A helical minibinder against a bacterial nitroreductase domain

The surface covered by the binder consisted of a short helical stretch of the target, a bacterial nitroreductase domain-containing protein, together with the loops around it. It offered an exposed phenylalanine, a proline and an isoleucine, interspersed with acidic and basic side chains. The structures and binding outcomes described here were all estimated by computation, and none was measured.

Target sequence: MELQAVMEKRRSIRNYNPERKVTKEQLEELIKAASYAPSWKNLQTSRYYCVLSENAVKELREKCLPEFNQANSEGAGAYIVTTFVKGMVGFDKNTGSPVNEAGDGWGYYDLGLQNDNLLLKAAELGLDTLVMGIRDGEALRELLNIPDSENVVSVIAVGHRGQEPPERPKRKELDAVAKFI

Starting sequence of the 94-residue binder: SREEFRESMRQLREILRRFREGDRSHKSFIEYINIMWRLFKLLGLPDVFQDFIRDILEYSGIWNVKRKEEYMRFVKKAKGMSLEERRRLFRELQ

In silico complex, binder last:
């Protein structure tokens, strides 16, 4: 499948078919695709907690997601919790000081590059996803034993759409987001 | 139910009071989101909840207490209306 077709296929999906499962091998392919993204000095600070057993999926949904995101992701076969190791990318190794004003923002930046690869790979494999930023970070740390050295970022539902999504949201015009010098 | 709506409204008034007094915890924000989700369902409007969330997160801001109070007034007024009228009122708020 051509890259343009994959980018057009990827949607945020809020209705899932619970009868179609997600395999560990599929999740491994997603993480491998994510790892092709560049990272600050190749530090590779992004981390993934893949939740796919039936009981663990249910437990994460019920304990770690607000009710509307429980509803949006019900029937998804897996969740991937995304984090990054803080205080590394964007910091001077010798002084511990941020290299510039972004600081840990570079950790979020690197994770974002990886996650978009992850989402596009999912679409190529015929999987559907939803990135959820409204979630209980403390509950996630407790459930998954996520260390304090990592910043919890998102929960990605992974599954198969139960129905087609509505029309794609309109994008801003090019001149609103780009300037050519 | 009528009882569920009444209890959800009580919870909504209380959480808004906490925000007015300076509560900016993410736990309280999640609590607010859950209350509003339940109210939108009780009003027969689960399908427009994404528009509400987009407004709160992207447009008005997660700590905009005034906008949250506007949504409380919408919920109170909408309860006495038909589904079609509730949808129209929600669109006017957007």

The starting design met this surface with its second and third helices. From the second, I30 lay against target P66 and D136, I33 against F68, N34 against P66 and E67, and W37 across E67, F68 and A71, while R38 formed a salt bridge with E67. From the third, F49 and I53 touched target F68, Q50 touched R14, and L57 reached I134. Each step was compared with the best design so far, called the reference, and mutated positions always refer to the binder.

The first step changed F to K at position 49, and predicted binding was weaker. F49 had rested against target F68, and the variant could not be placed reliably on the target. A flexible, charged lysine was probably a poor substitute for a ring in this nonpolar contact.

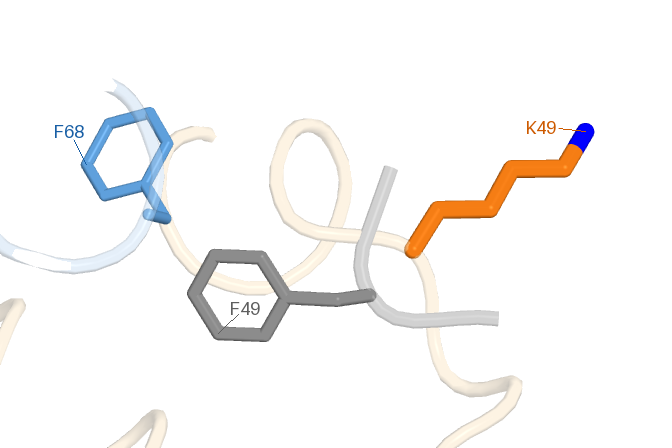
F to K at position 49 beside target F68, with the old side chain in gray, the new one in orange and target residues in blue. Each close-up shows one of several predicted models, with close polar atoms joined by dashes; the discussion ignores those that don't recur across predictions.

Changing Q to D at position 50 also ranked worse. Q50 had lain against target R14, whose positive charge might have been expected to suit an aspartate. No dependable binding arrangement emerged, however, and the contacts did not explain the loss.

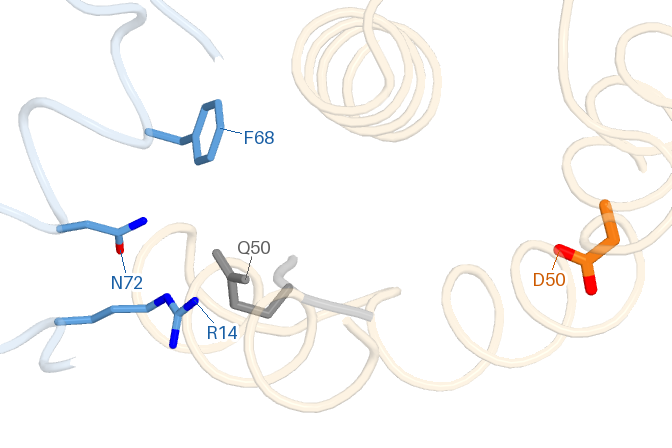
Q to D at position 50, laid onto the earlier design's pose, with target R14, F68 and N72.

With F to L at position 49, computed binding went down. Leucine kept the site hydrophobic, yet the position of the binder became uncertain. Target F68 therefore seemed to need the size or flat shape of the phenylalanine as well.

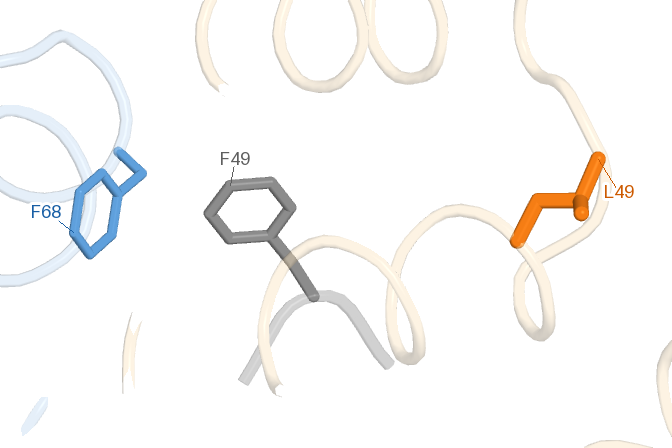
F to L at position 49, laid onto the earlier design's pose, with target F68.

The next step combined K to R at position 27, R to F at position 38 and Q to Y at position 50, and was predicted to impair binding. K27 had no stable target contact, whereas R38 had paired with target E67 and Q50 had touched R14. Losing the salt bridge was a plausible cause, but with three mutations and no trustworthy model of the complex, none could be singled out.

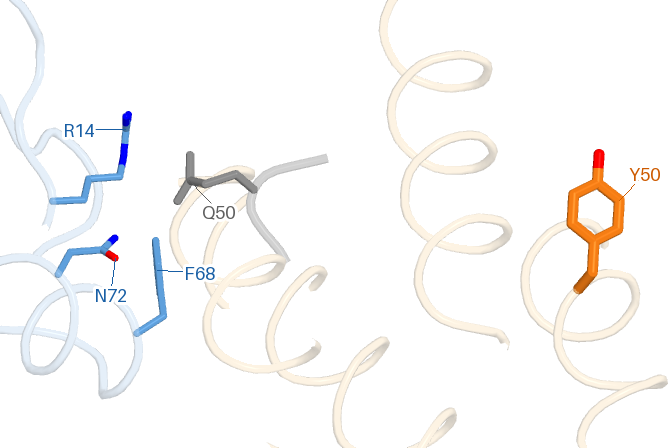
Q to Y at position 50, laid onto the earlier design's pose, with target R14, F68 and N72.

Replacing W with A at position 37 was predicted to be damaging. The tryptophan had spanned target E67, F68 and A71, and without it no clear docking geometry was found. A methyl group presumably left most of that surface uncovered.

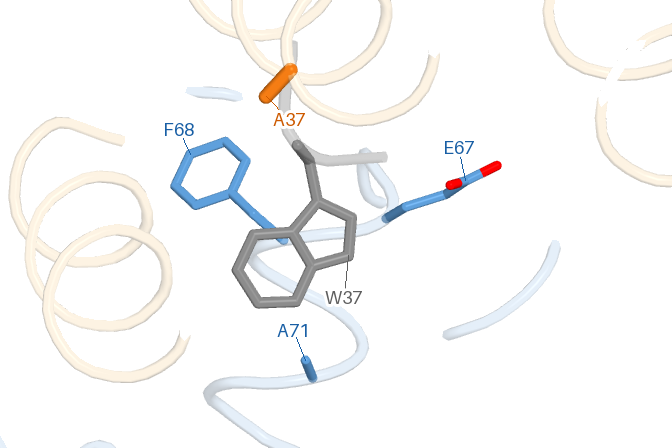
W to A at position 37, laid onto the earlier design's pose, with target E67, F68 and A71.

W to H at position 37 likewise ranked worse, again without a well-defined complex. Histidine retained an aromatic ring, but a smaller and more polar one, suggesting that the same three target residues called for a broad, largely nonpolar surface.

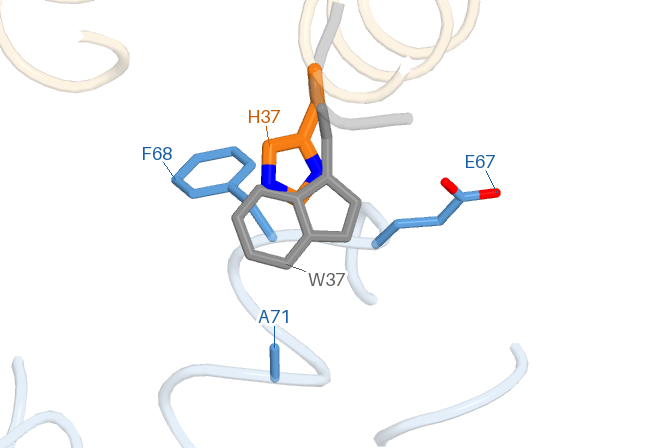
W to H at position 37, with target E67, F68 and A71.

Computed binding went down when K to H at position 27, R to K at position 38 and F to N at position 49 were made together. Lysine preserved the charge that had faced target E67, but asparagine removed the ring beside F68, and the binder's placement was unresolved. The earlier results at position 49 made that mutation a likely contributor, although it was not isolated.

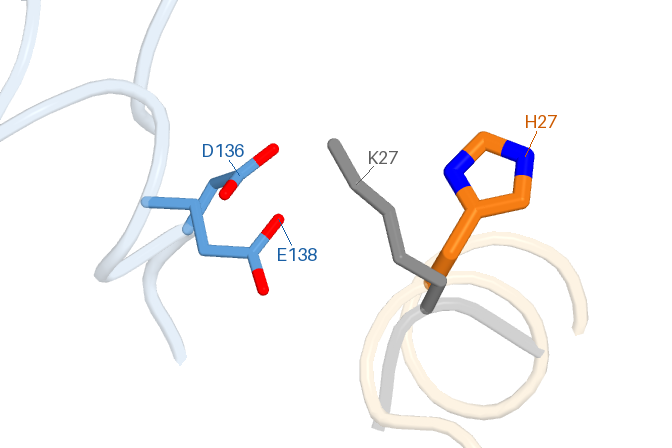
K to H at position 27, laid onto the earlier design's pose, with target D136 and E138.

Changing I to P at position 62 was predicted to be advantageous, and this variant became the reference. The residue sat in a binder loop and had no steady contact with the target before or after, so its own contacts offered no explanation. Proline restricts the backbone and may have helped to hold the binding helices in place.

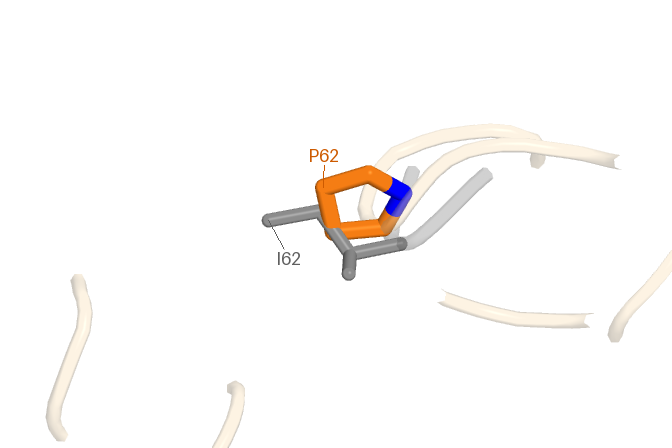
I to P at position 62, with no target residue close enough to be drawn.

The combination of R to Y at position 38, F to W at position 49 and I to V at position 53 ranked far worse. It removed the charge opposite target E67, enlarged the ring beside F68 and shortened a side chain that, in the reference, touched both F68 and I134. Any of these could have disturbed the fit, and no reliable complex was available to distinguish them.

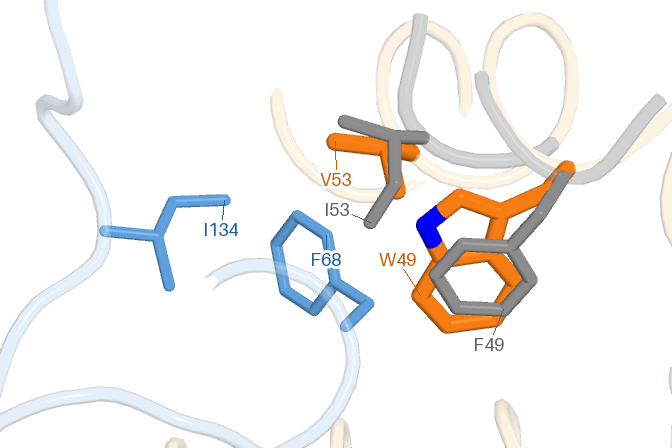
I to V at position 53 and F to W at position 49, with target F68 and I134.

Next came Q to D at position 50, S to G at position 60 and R to V at position 67, which together were predicted to improve binding. All three were carried into the new reference alongside P62. D50 kept the contact with target R14 and added a salt bridge to it, while binder L57 lost its contact with I134. Binder positions 60 and 67 had no lasting target contacts in either form. The new charge pair was an appealing explanation, but D50 alone had ranked worse in the starting design. Its effect may have depended on P62 or the accompanying mutations, or those mutations may have supplied the gain themselves.

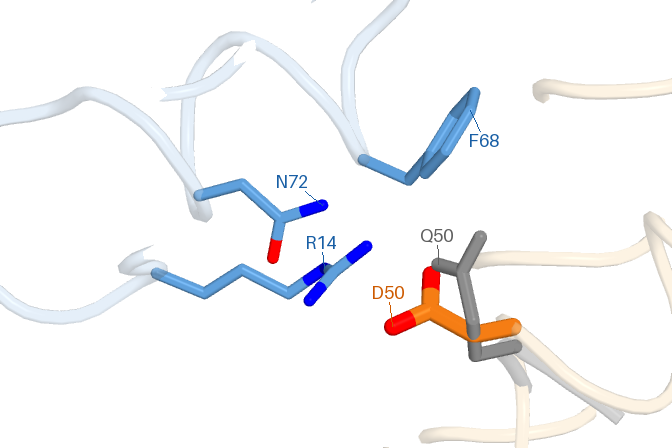
Q to D at position 50, with target R14, F68 and N72.

When F to L at position 49 was tried in this reference, predicted binding was much weaker. F49 had still been touching target F68, and leucine once more left the binding geometry uncertain. The same result in two backgrounds strengthened the case for phenylalanine.

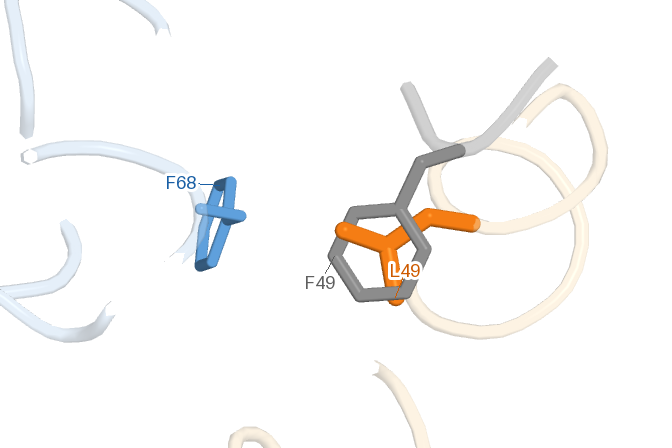
F to L at position 49, with target F68.

W to V at position 37 was predicted to be severely damaging, and no convincing complex was obtained. Valine is nonpolar but probably too short to span target E67, F68 and A71. Like alanine and histidine, it offered much less surface than tryptophan.

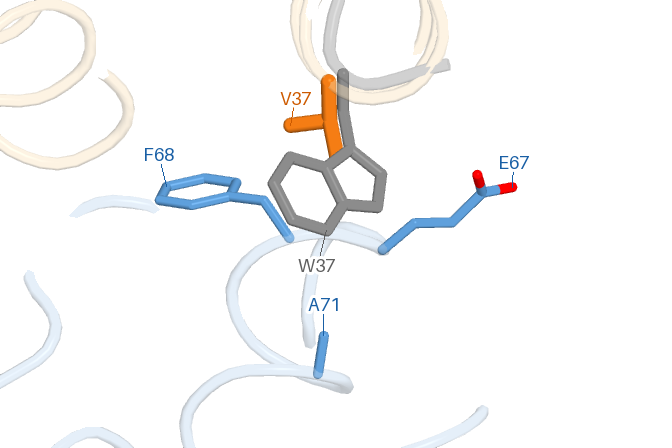
W to V at position 37, laid onto the earlier design's pose, with target E67, F68 and A71.

A step comprising F to L at position 29, W to L at position 37 and D to R at position 50 sent computed binding sharply down. In the reference, F29 touched target I134, W37 covered the patch around F68, and D50 paired with R14. The variant shrank two hydrophobic side chains and put a positive charge where it might repel R14. Its placement was unreliable, and these effects could not be separated.

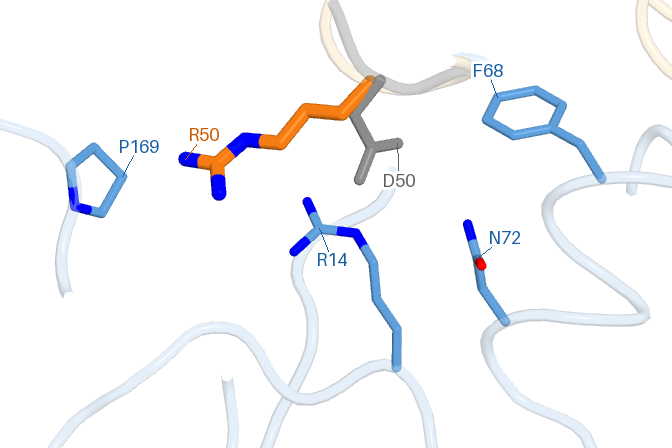
D to R at position 50, laid onto the earlier design's pose, with target R14, F68, N72 and P169.

Made alone, R to I at position 38 ranked far worse and gave no settled arrangement on the target. Isoleucine could not reproduce the salt bridge with target E67. This was the most direct evidence that the arginine mattered, probably through its charge and reach.

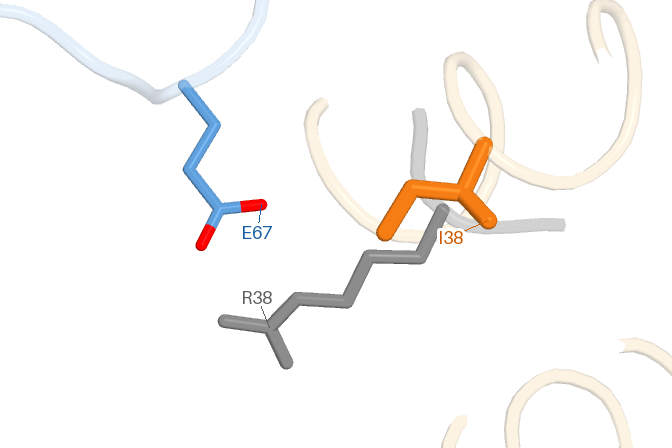
R to I at position 38, with target E67.

With I to T at position 33, predicted binding was stronger, and the variant became the reference. Threonine, which is branched like isoleucine but smaller and more polar, stayed in contact with target F68. Elsewhere, binder H26 gained a contact with I134 and D50 a hydrogen bond to N72, while I53 lost its contact with I134. The smaller side chain may have let the helices settle slightly differently on the target.

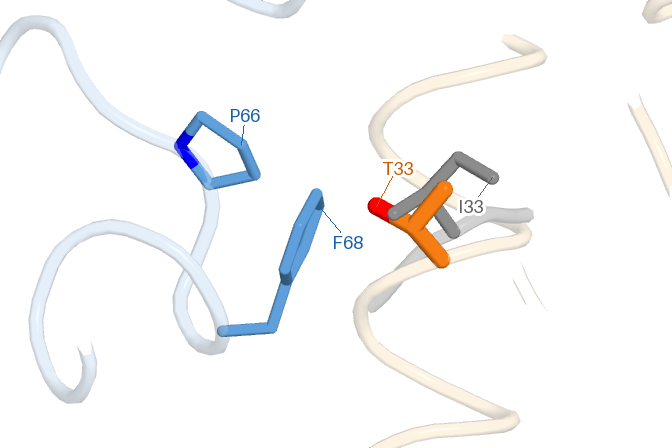
I to T at position 33, with target P66 and F68.

This variant was the best design overall. It ranked far better than the start and had a confidently predicted interface. It carried I to T at position 33, Q to D at position 50, S to G at position 60, I to P at position 62 and R to V at position 67.

Final sequence: SREEFRESMRQLREILRRFREGDRSHKSFIEYTNIMWRLFKLLGLPDVFDDFIRDILEYGGPWNVKVKEEYMRFVKKAKGMSLEERRRLFRELQ

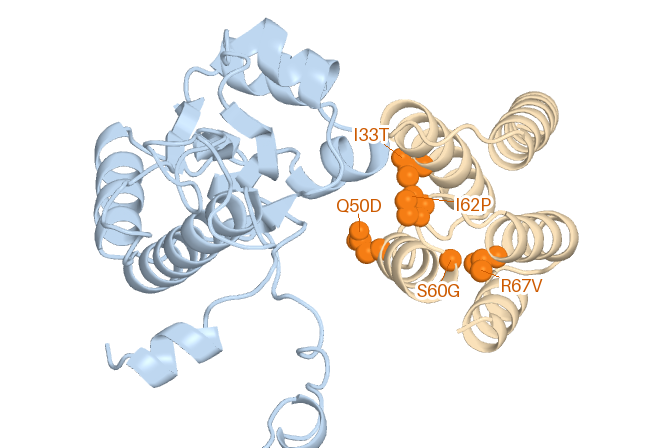
The whole final complex, with the target in pale blue, the binder in pale orange and the side chains that differ from the start as orange spheres.

Taken together, the predictions favored a binder that surrounded target F68 with a large tryptophan at position 37, a phenylalanine at 49, an isoleucine at 53 and a smaller threonine at 33. Around this core they favored complementary charges, with R38 opposite target E67 and, in the later background, D50 opposite R14 and hydrogen-bonded to N72. Proline was preferred to isoleucine in the loop at position 62.

Other contacts completed the final model, although their importance was not tested individually. Binder N34 and H26 formed hydrogen bonds to the backbones of target E67 and R135, respectively, and K27 paired with D136. H26 and F29 lay against I134, and I30 against P66, R135 and D136. The predictions argued most clearly against smaller or more polar residues at positions 37 and 49, and against exchanging the arginine at position 38 for a nonpolar side chain.